# Nanobody mutations against a DUF2543 protein

The target is a DUF2543 domain-containing protein from Enterobacteriaceae.

Target sequence: MSNEIPLKFYDIADEYSKESAKPVSEAERDAVAYYFQSLITRLMGNEEISEEAQSEMAKEAGIDATRIDEIAEFLNTW

Starting nanobody, numbered sequentially rather than by an antibody scheme: QVQLQESGGGLVQPGGSLRLSCAASGTDAILLSAGWYRQAPGKERELVASIGFGGRTNYAESVEGRFTISRDNVKNTLYLQMNSLKPEDTAMYYCRDRLGDSWGQGTQVTVSS

Folding the sequences together gives this model.
């Protein structure tokens, strides 16, 4: 019925945006939330995620690739 | 469904120590972003210590240097080592899984002579 991204990932994306050097615009918000969902889902499965896989995930989500390392560092403390 | 079970609370004299445990039922991923909170009678629940995905820790100023949060990913368990306890540390202590928005039922810590 619905393919909507859970609100939790939008909340996380909003928190990330407050700490980011380049705040997340409204146009980018869905993509960033989708990326957080994809990344966290893999981490919950105890999956190792290569740099190549992260790049592919960023491309699929439509986020700026420069956010990859910033998001990883954000999650280290989150 | 995620379940959190705290233990290790009790009555202790000022200057004493306690070690709280929080056992999570489920996957190890649930404790990737987790923390300890406390609530004294008549006060709001406050963050005591947290640990994030990369293992970085944060502490409330009132407990820094006295309390240590740690995580055992094999046992899926979160710990709070509480040293140099003071009467103002008296509270119900709660474990929280931030990712799953889950709380335990709490364990009472009472510091009194």

All structures and binding outcomes described here are computed by a model, and none is an experimental measurement.

## CDR2 and CDR3 around the target's W78

What happens when the nanobody's CDR3 takes the mutation R98K?

Result: The design is less likely to bind, by the model. R98 forms a salt bridge with the target's E15 and lies against its W78, whereas the lysine version cannot be placed reliably on the target. Both residues are positive, so charge alone seems insufficient in this setting. The starting design remains the baseline.

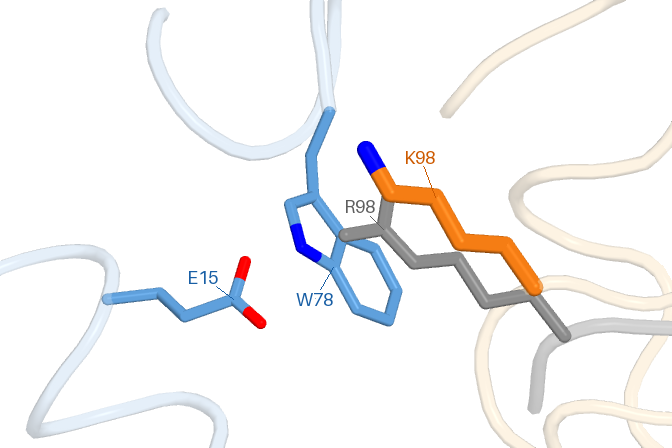
R98K beside target E15 and W78, with the old side chain in gray, the new one in orange and target residues in blue. In every panel, a dashed line is a polar contact in that particular model; a bond that most other predictions lack is treated as absent in the text.

How does G52Y, in CDR2, compare with the baseline?

Result: The model rates binding as less likely. G52 only grazes target residues L75 through W78, and with tyrosine no dependable binding arrangement emerges. There may be too little room for a large ring, and the mutation is dropped.

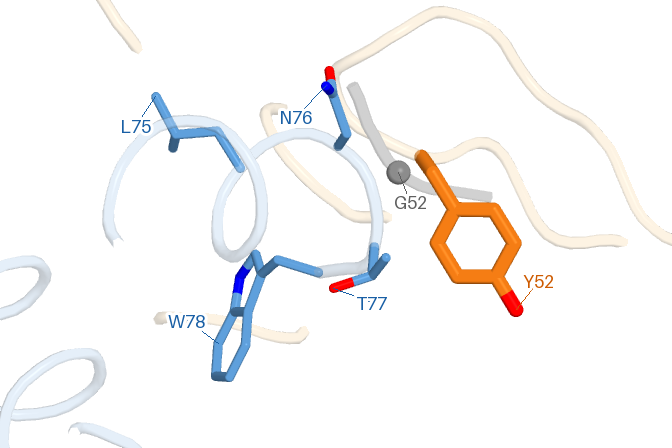
G52Y with target L75, N76, T77 and W78.

What does R98I do in CDR3?

Result: This design is less likely to bind in the prediction, so R98 stays. Isoleucine cannot reproduce the salt bridge to target E15, which may account for the loss, but the complex is too uncertain for new contacts to be read.

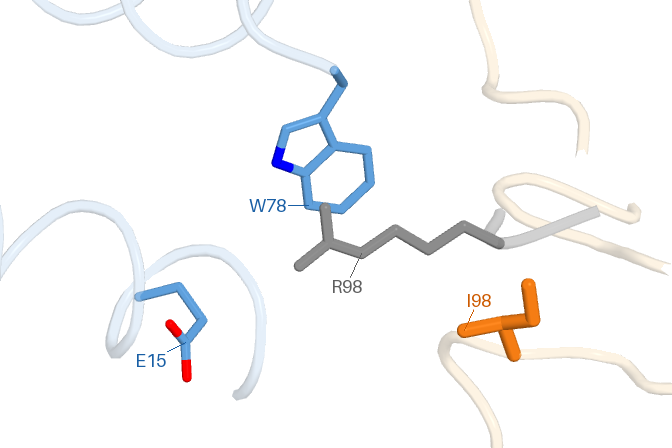
R98I with target E15 and W78.

How does the nanobody respond to F53P in CDR2?

Result: Predicted binding becomes less likely, and the baseline stands. F53 rests on the target's hydrophobic I40, L43, L75 and W78, and its backbone hydrogen-bonds to that of L75. With proline, the model settles on no clear placement. Proline offers less surface, lacks a backbone NH and restricts the loop, any of which could be responsible.

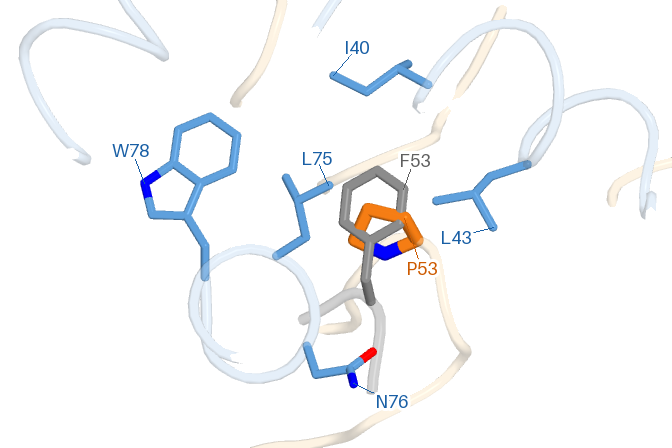
F53P with target I40, L43, L75, N76 and W78.

What follows from making G52A and F53I together in CDR2?

Result: By the model, the pair is more likely to bind, and it becomes the baseline. A52 sits against target N76 and T77, which glycine only brushed. I53 gives up target L43 but keeps I40, L75 and W78, and it makes backbone-to-backbone hydrogen bonds with both L75 and W78.

The whole nanobody also shifts. Its L32 reaches target I40, while its G54 and framework N73 hydrogen-bond to the backbones of target L75 and M44, respectively. Its R56 loses target T77 and a salt bridge to target E73, and its R98 loses the bridge to E15. A closer CDR2 fit plausibly outweighs those losses, though this design cannot divide the credit between the mutations.

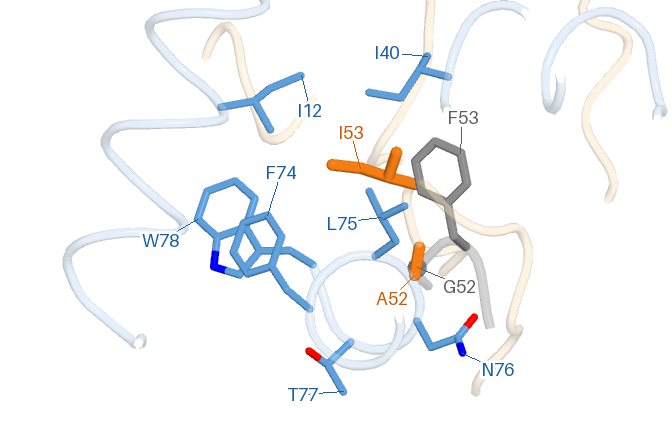
G52A and F53I with target I12, I40 and F74 through W78.

## The contacts flanking the nanobody's I53

What is the effect of pairing R56K in CDR2 with L99F in CDR3?

Result: The computed chance of binding falls, and neither mutation is kept. R56 leans on target N76, which lysine hardly reaches. F99 retains leucine's contacts with target I12 and W78 and adds E15, but the nanobody's L32 leaves target I40. Either mutation could be at fault, and an added contact does not guarantee a gain.

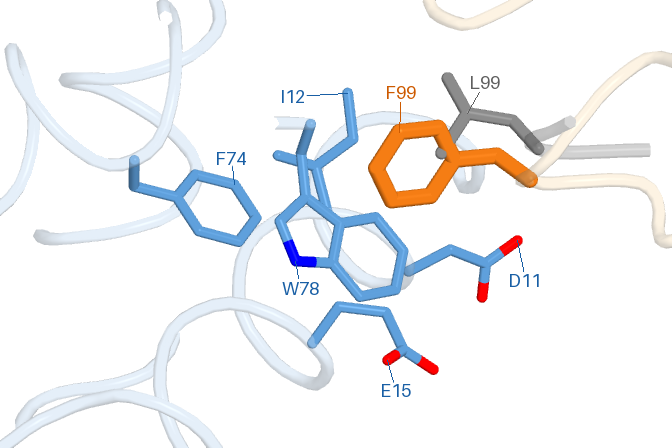
L99F with target D11, I12, E15, F74 and W78.

What about R56H alone?

Result: The model finds it about as likely to bind as the baseline, which keeps R56. Histidine makes only glancing contact with target N76, so arginine's fuller contact there appears to contribute little.

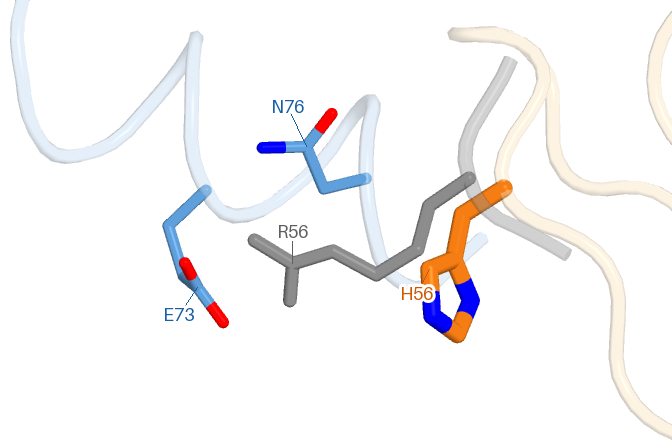
R56H with target E73 and N76.

How do G54N in CDR2 and R98I in CDR3 fare together?

Result: Binding is far less likely, according to the model, and both are discarded. In the baseline, G54 bonds to the backbone of target L75 and R98 lies on target W78. The double mutant has no trustworthy placement, so contacts cannot show how much each mutation costs.

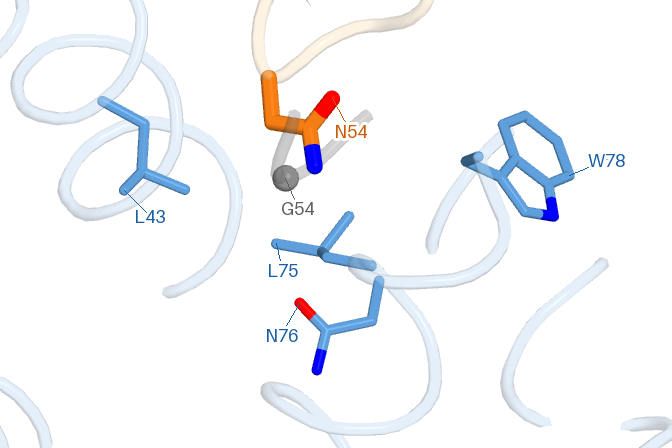
G54N with target L43, L75, N76 and W78.

What does G54A change in CDR2?

Result: It makes the nanobody more likely to bind in the model, and it joins the baseline. Alanine preserves the backbone hydrogen bond to target L75 while adding packing against L75 and N76. Its methyl group probably fills a small gap and may also steady the loop.

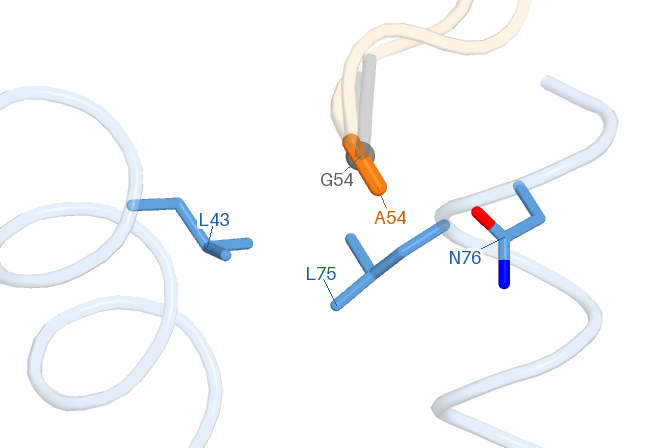
G54A with target L43, L75 and N76.

How does R98K fare on the baseline carrying A52, I53 and A54?

Result: Here the model judges binding more likely, and K98 is carried forward. In this baseline R98 only skims target T77 and W78. Lysine settles against W78, and the neighboring L99 gains contact with target K8 and D11. The same mutation was unfavorable in the starting design, where arginine had a salt bridge to E15. With that bridge already gone, lysine's flexible chain may simply suit the tryptophan better.

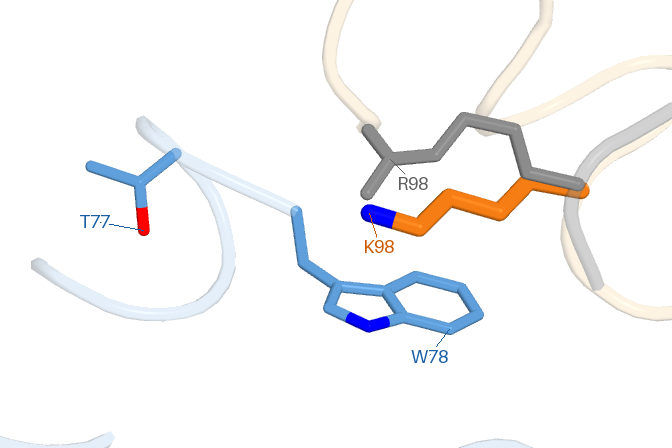
R98K with target T77 and W78.

## The target's L75 to W78 and the nearby helices

What comes of combining A52G and I53V in CDR2?

Result: The design is predicted to be far less likely to bind, so the baseline holds. G52 loses alanine's packing on target N76 and T77 and merely brushes W78. V53 still meets target I40, L75 and W78, but its backbone hydrogen bonds disappear. The nanobody's A54 also loses its hydrogen bond and packing, although its L32 picks up target I12. Trimming both side chains seems to unseat the loop.

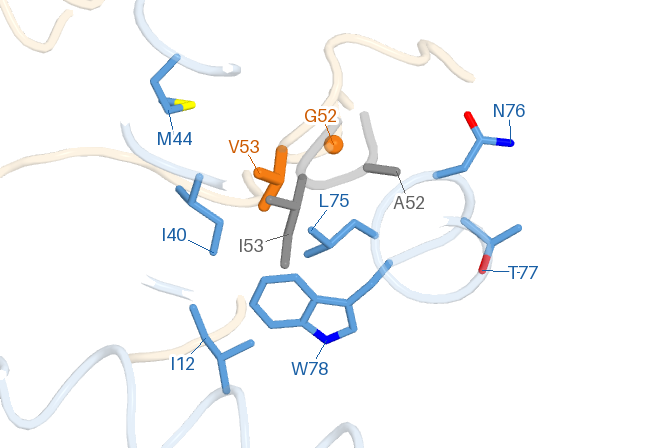
A52G and I53V with target I12, I40, M44 and L75 through W78.

What does I53V do by itself?

Result: Binding is less likely by the model, and I53 stays. Valine keeps the same target partners and backbone hydrogen bonds, while the nanobody's L32 loses target M44. Being one carbon smaller, valine may fill the site less well. The double mutant's larger loss suggests that A52 helps hold the loop in register, at least alongside valine.

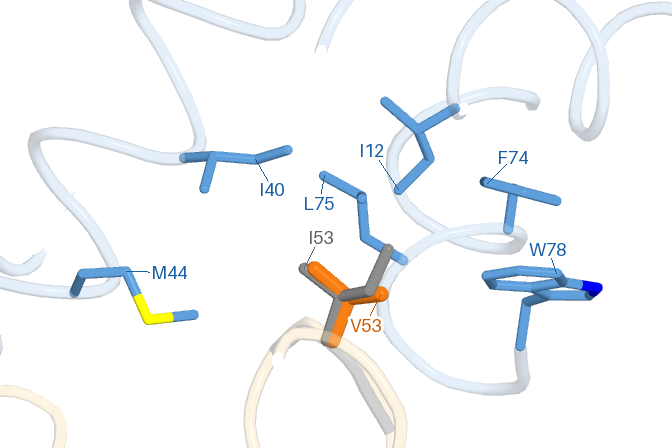
I53V with target I12, I40, M44, F74, L75 and W78.

How does K98T in CDR3 affect the design?

Result: The modelled likelihood of binding drops sharply, and K98 is retained. Lysine lies on target W78, whereas threonine finds no lasting partner. The nanobody's S33 also loses its hydrogen bond and packing with W78, and its L99 loses target K8. A long side chain at 98 may therefore support the wider grip on the tryptophan.

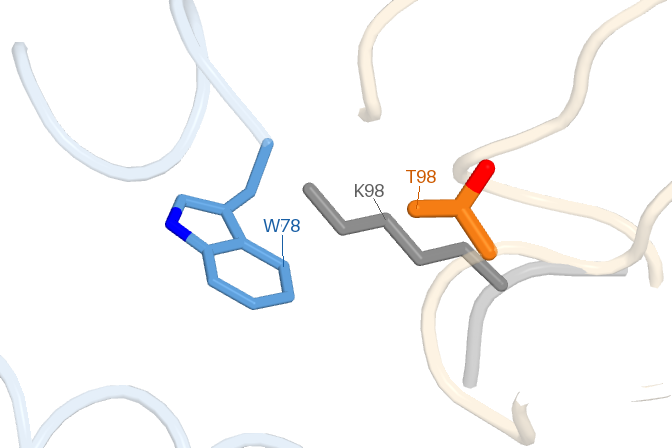
K98T with target W78.

What happens with A54G and R56S together in CDR2?

Result: The model considers this design less likely to bind, leaving the baseline unchanged. G54 keeps the backbone bond to target L75 but gives up packing on L75 and N76. S56 trades arginine's packing on N76 for a hydrogen bond to its backbone, and the nanobody's D28 replaces L32 against target K8. The loss fits the earlier benefit of G54A, though serine's share is unknown.

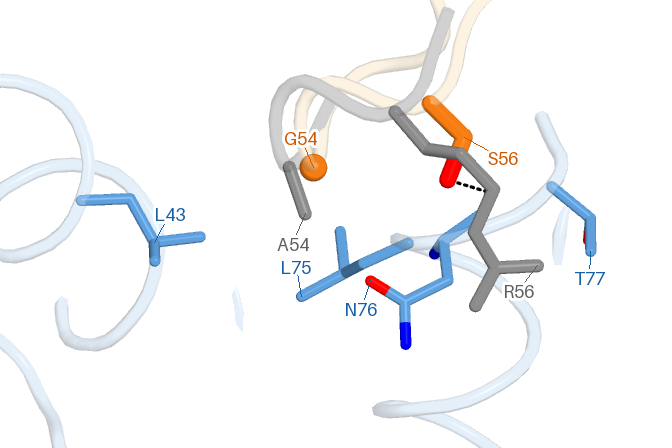
A54G and R56S with target L43, L75, N76 and T77.

How does I53F, which restores the starting residue, compare with the baseline?

Result: It is far less likely to bind in the prediction and is set aside. Phenylalanine keeps the packing and backbone bonds with target L75 and W78, but contacts I12 and F74 in place of I40. Losing I40 may matter, although the contacts do not fully explain so large a drop.

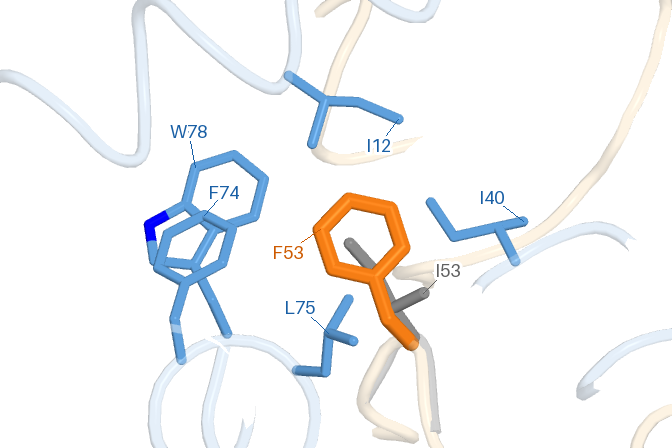
I53F with target I12, I40, F74, L75 and W78.

What do K98R and L99A do together in CDR3?

Result: They make predicted binding much less likely, and neither is adopted. R98 rests on target W78 as lysine does. A99 keeps target K8 and W78 but loses D11 and I12. Elsewhere, the nanobody's I53 gains target I12 and its D97 forms a salt bridge with target K8, without making up the difference. Leucine's missing bulk is a plausible cause, but arginine has also trailed lysine in a similar setting, so both may contribute.

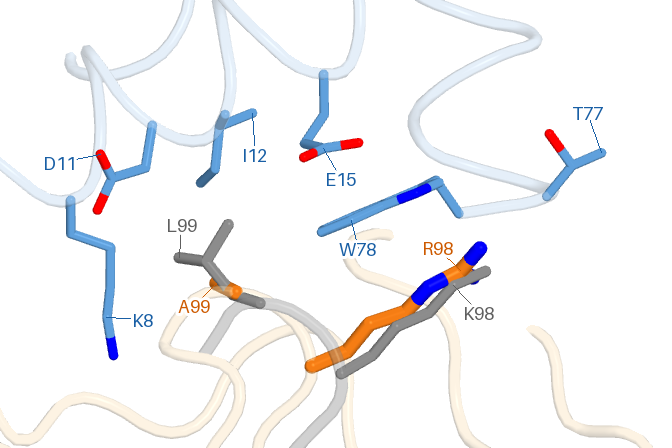
K98R and L99A with target K8, D11, I12, E15, T77 and W78.

## The whole interface

The best design carries G52A, F53I, G54A and R98K. By the model, it is far more likely to bind than the starting nanobody, and its interface is predicted with moderate confidence.

Best design: QVQLQESGGGLVQPGGSLRLSCAASGTDAILLSAGWYRQAPGKERELVASIAIAGRTNYAESVEGRFTISRDNVKNTLYLQMNSLKPEDTAMYYCRDKLGDSWGQGTQVTVSS

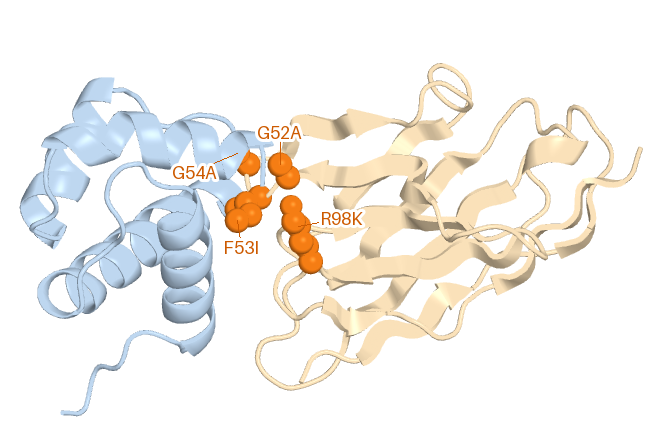
The whole final complex, with the target in pale blue, the nanobody in pale orange and side chains that differ from the start as orange spheres.

The predictions favor a binder that closely follows the target's L75 through W78. In CDR2, that means alanines at 52 and 54 for compact packing, with isoleucine at 53 reaching target I40 while its backbone bonds to L75 and W78. Binder position 56 appears less demanding, since histidine serves about as well as arginine.

Around target W78, the favored arrangement combines the binder's S33, a long lysine at 98 and a leucine at 99 that also reaches target K8, D11 and I12. The preference for lysine appears only after CDR2 is reshaped, and the case for leucine rests on paired mutations.

The predictions argue against tyrosine at binder position 52, proline or valine at 53, phenylalanine at 53 in the reshaped loop, and short, branched residues at 98. Overall, they favor snug packing and backbone hydrogen bonds over preserving the starting salt bridges.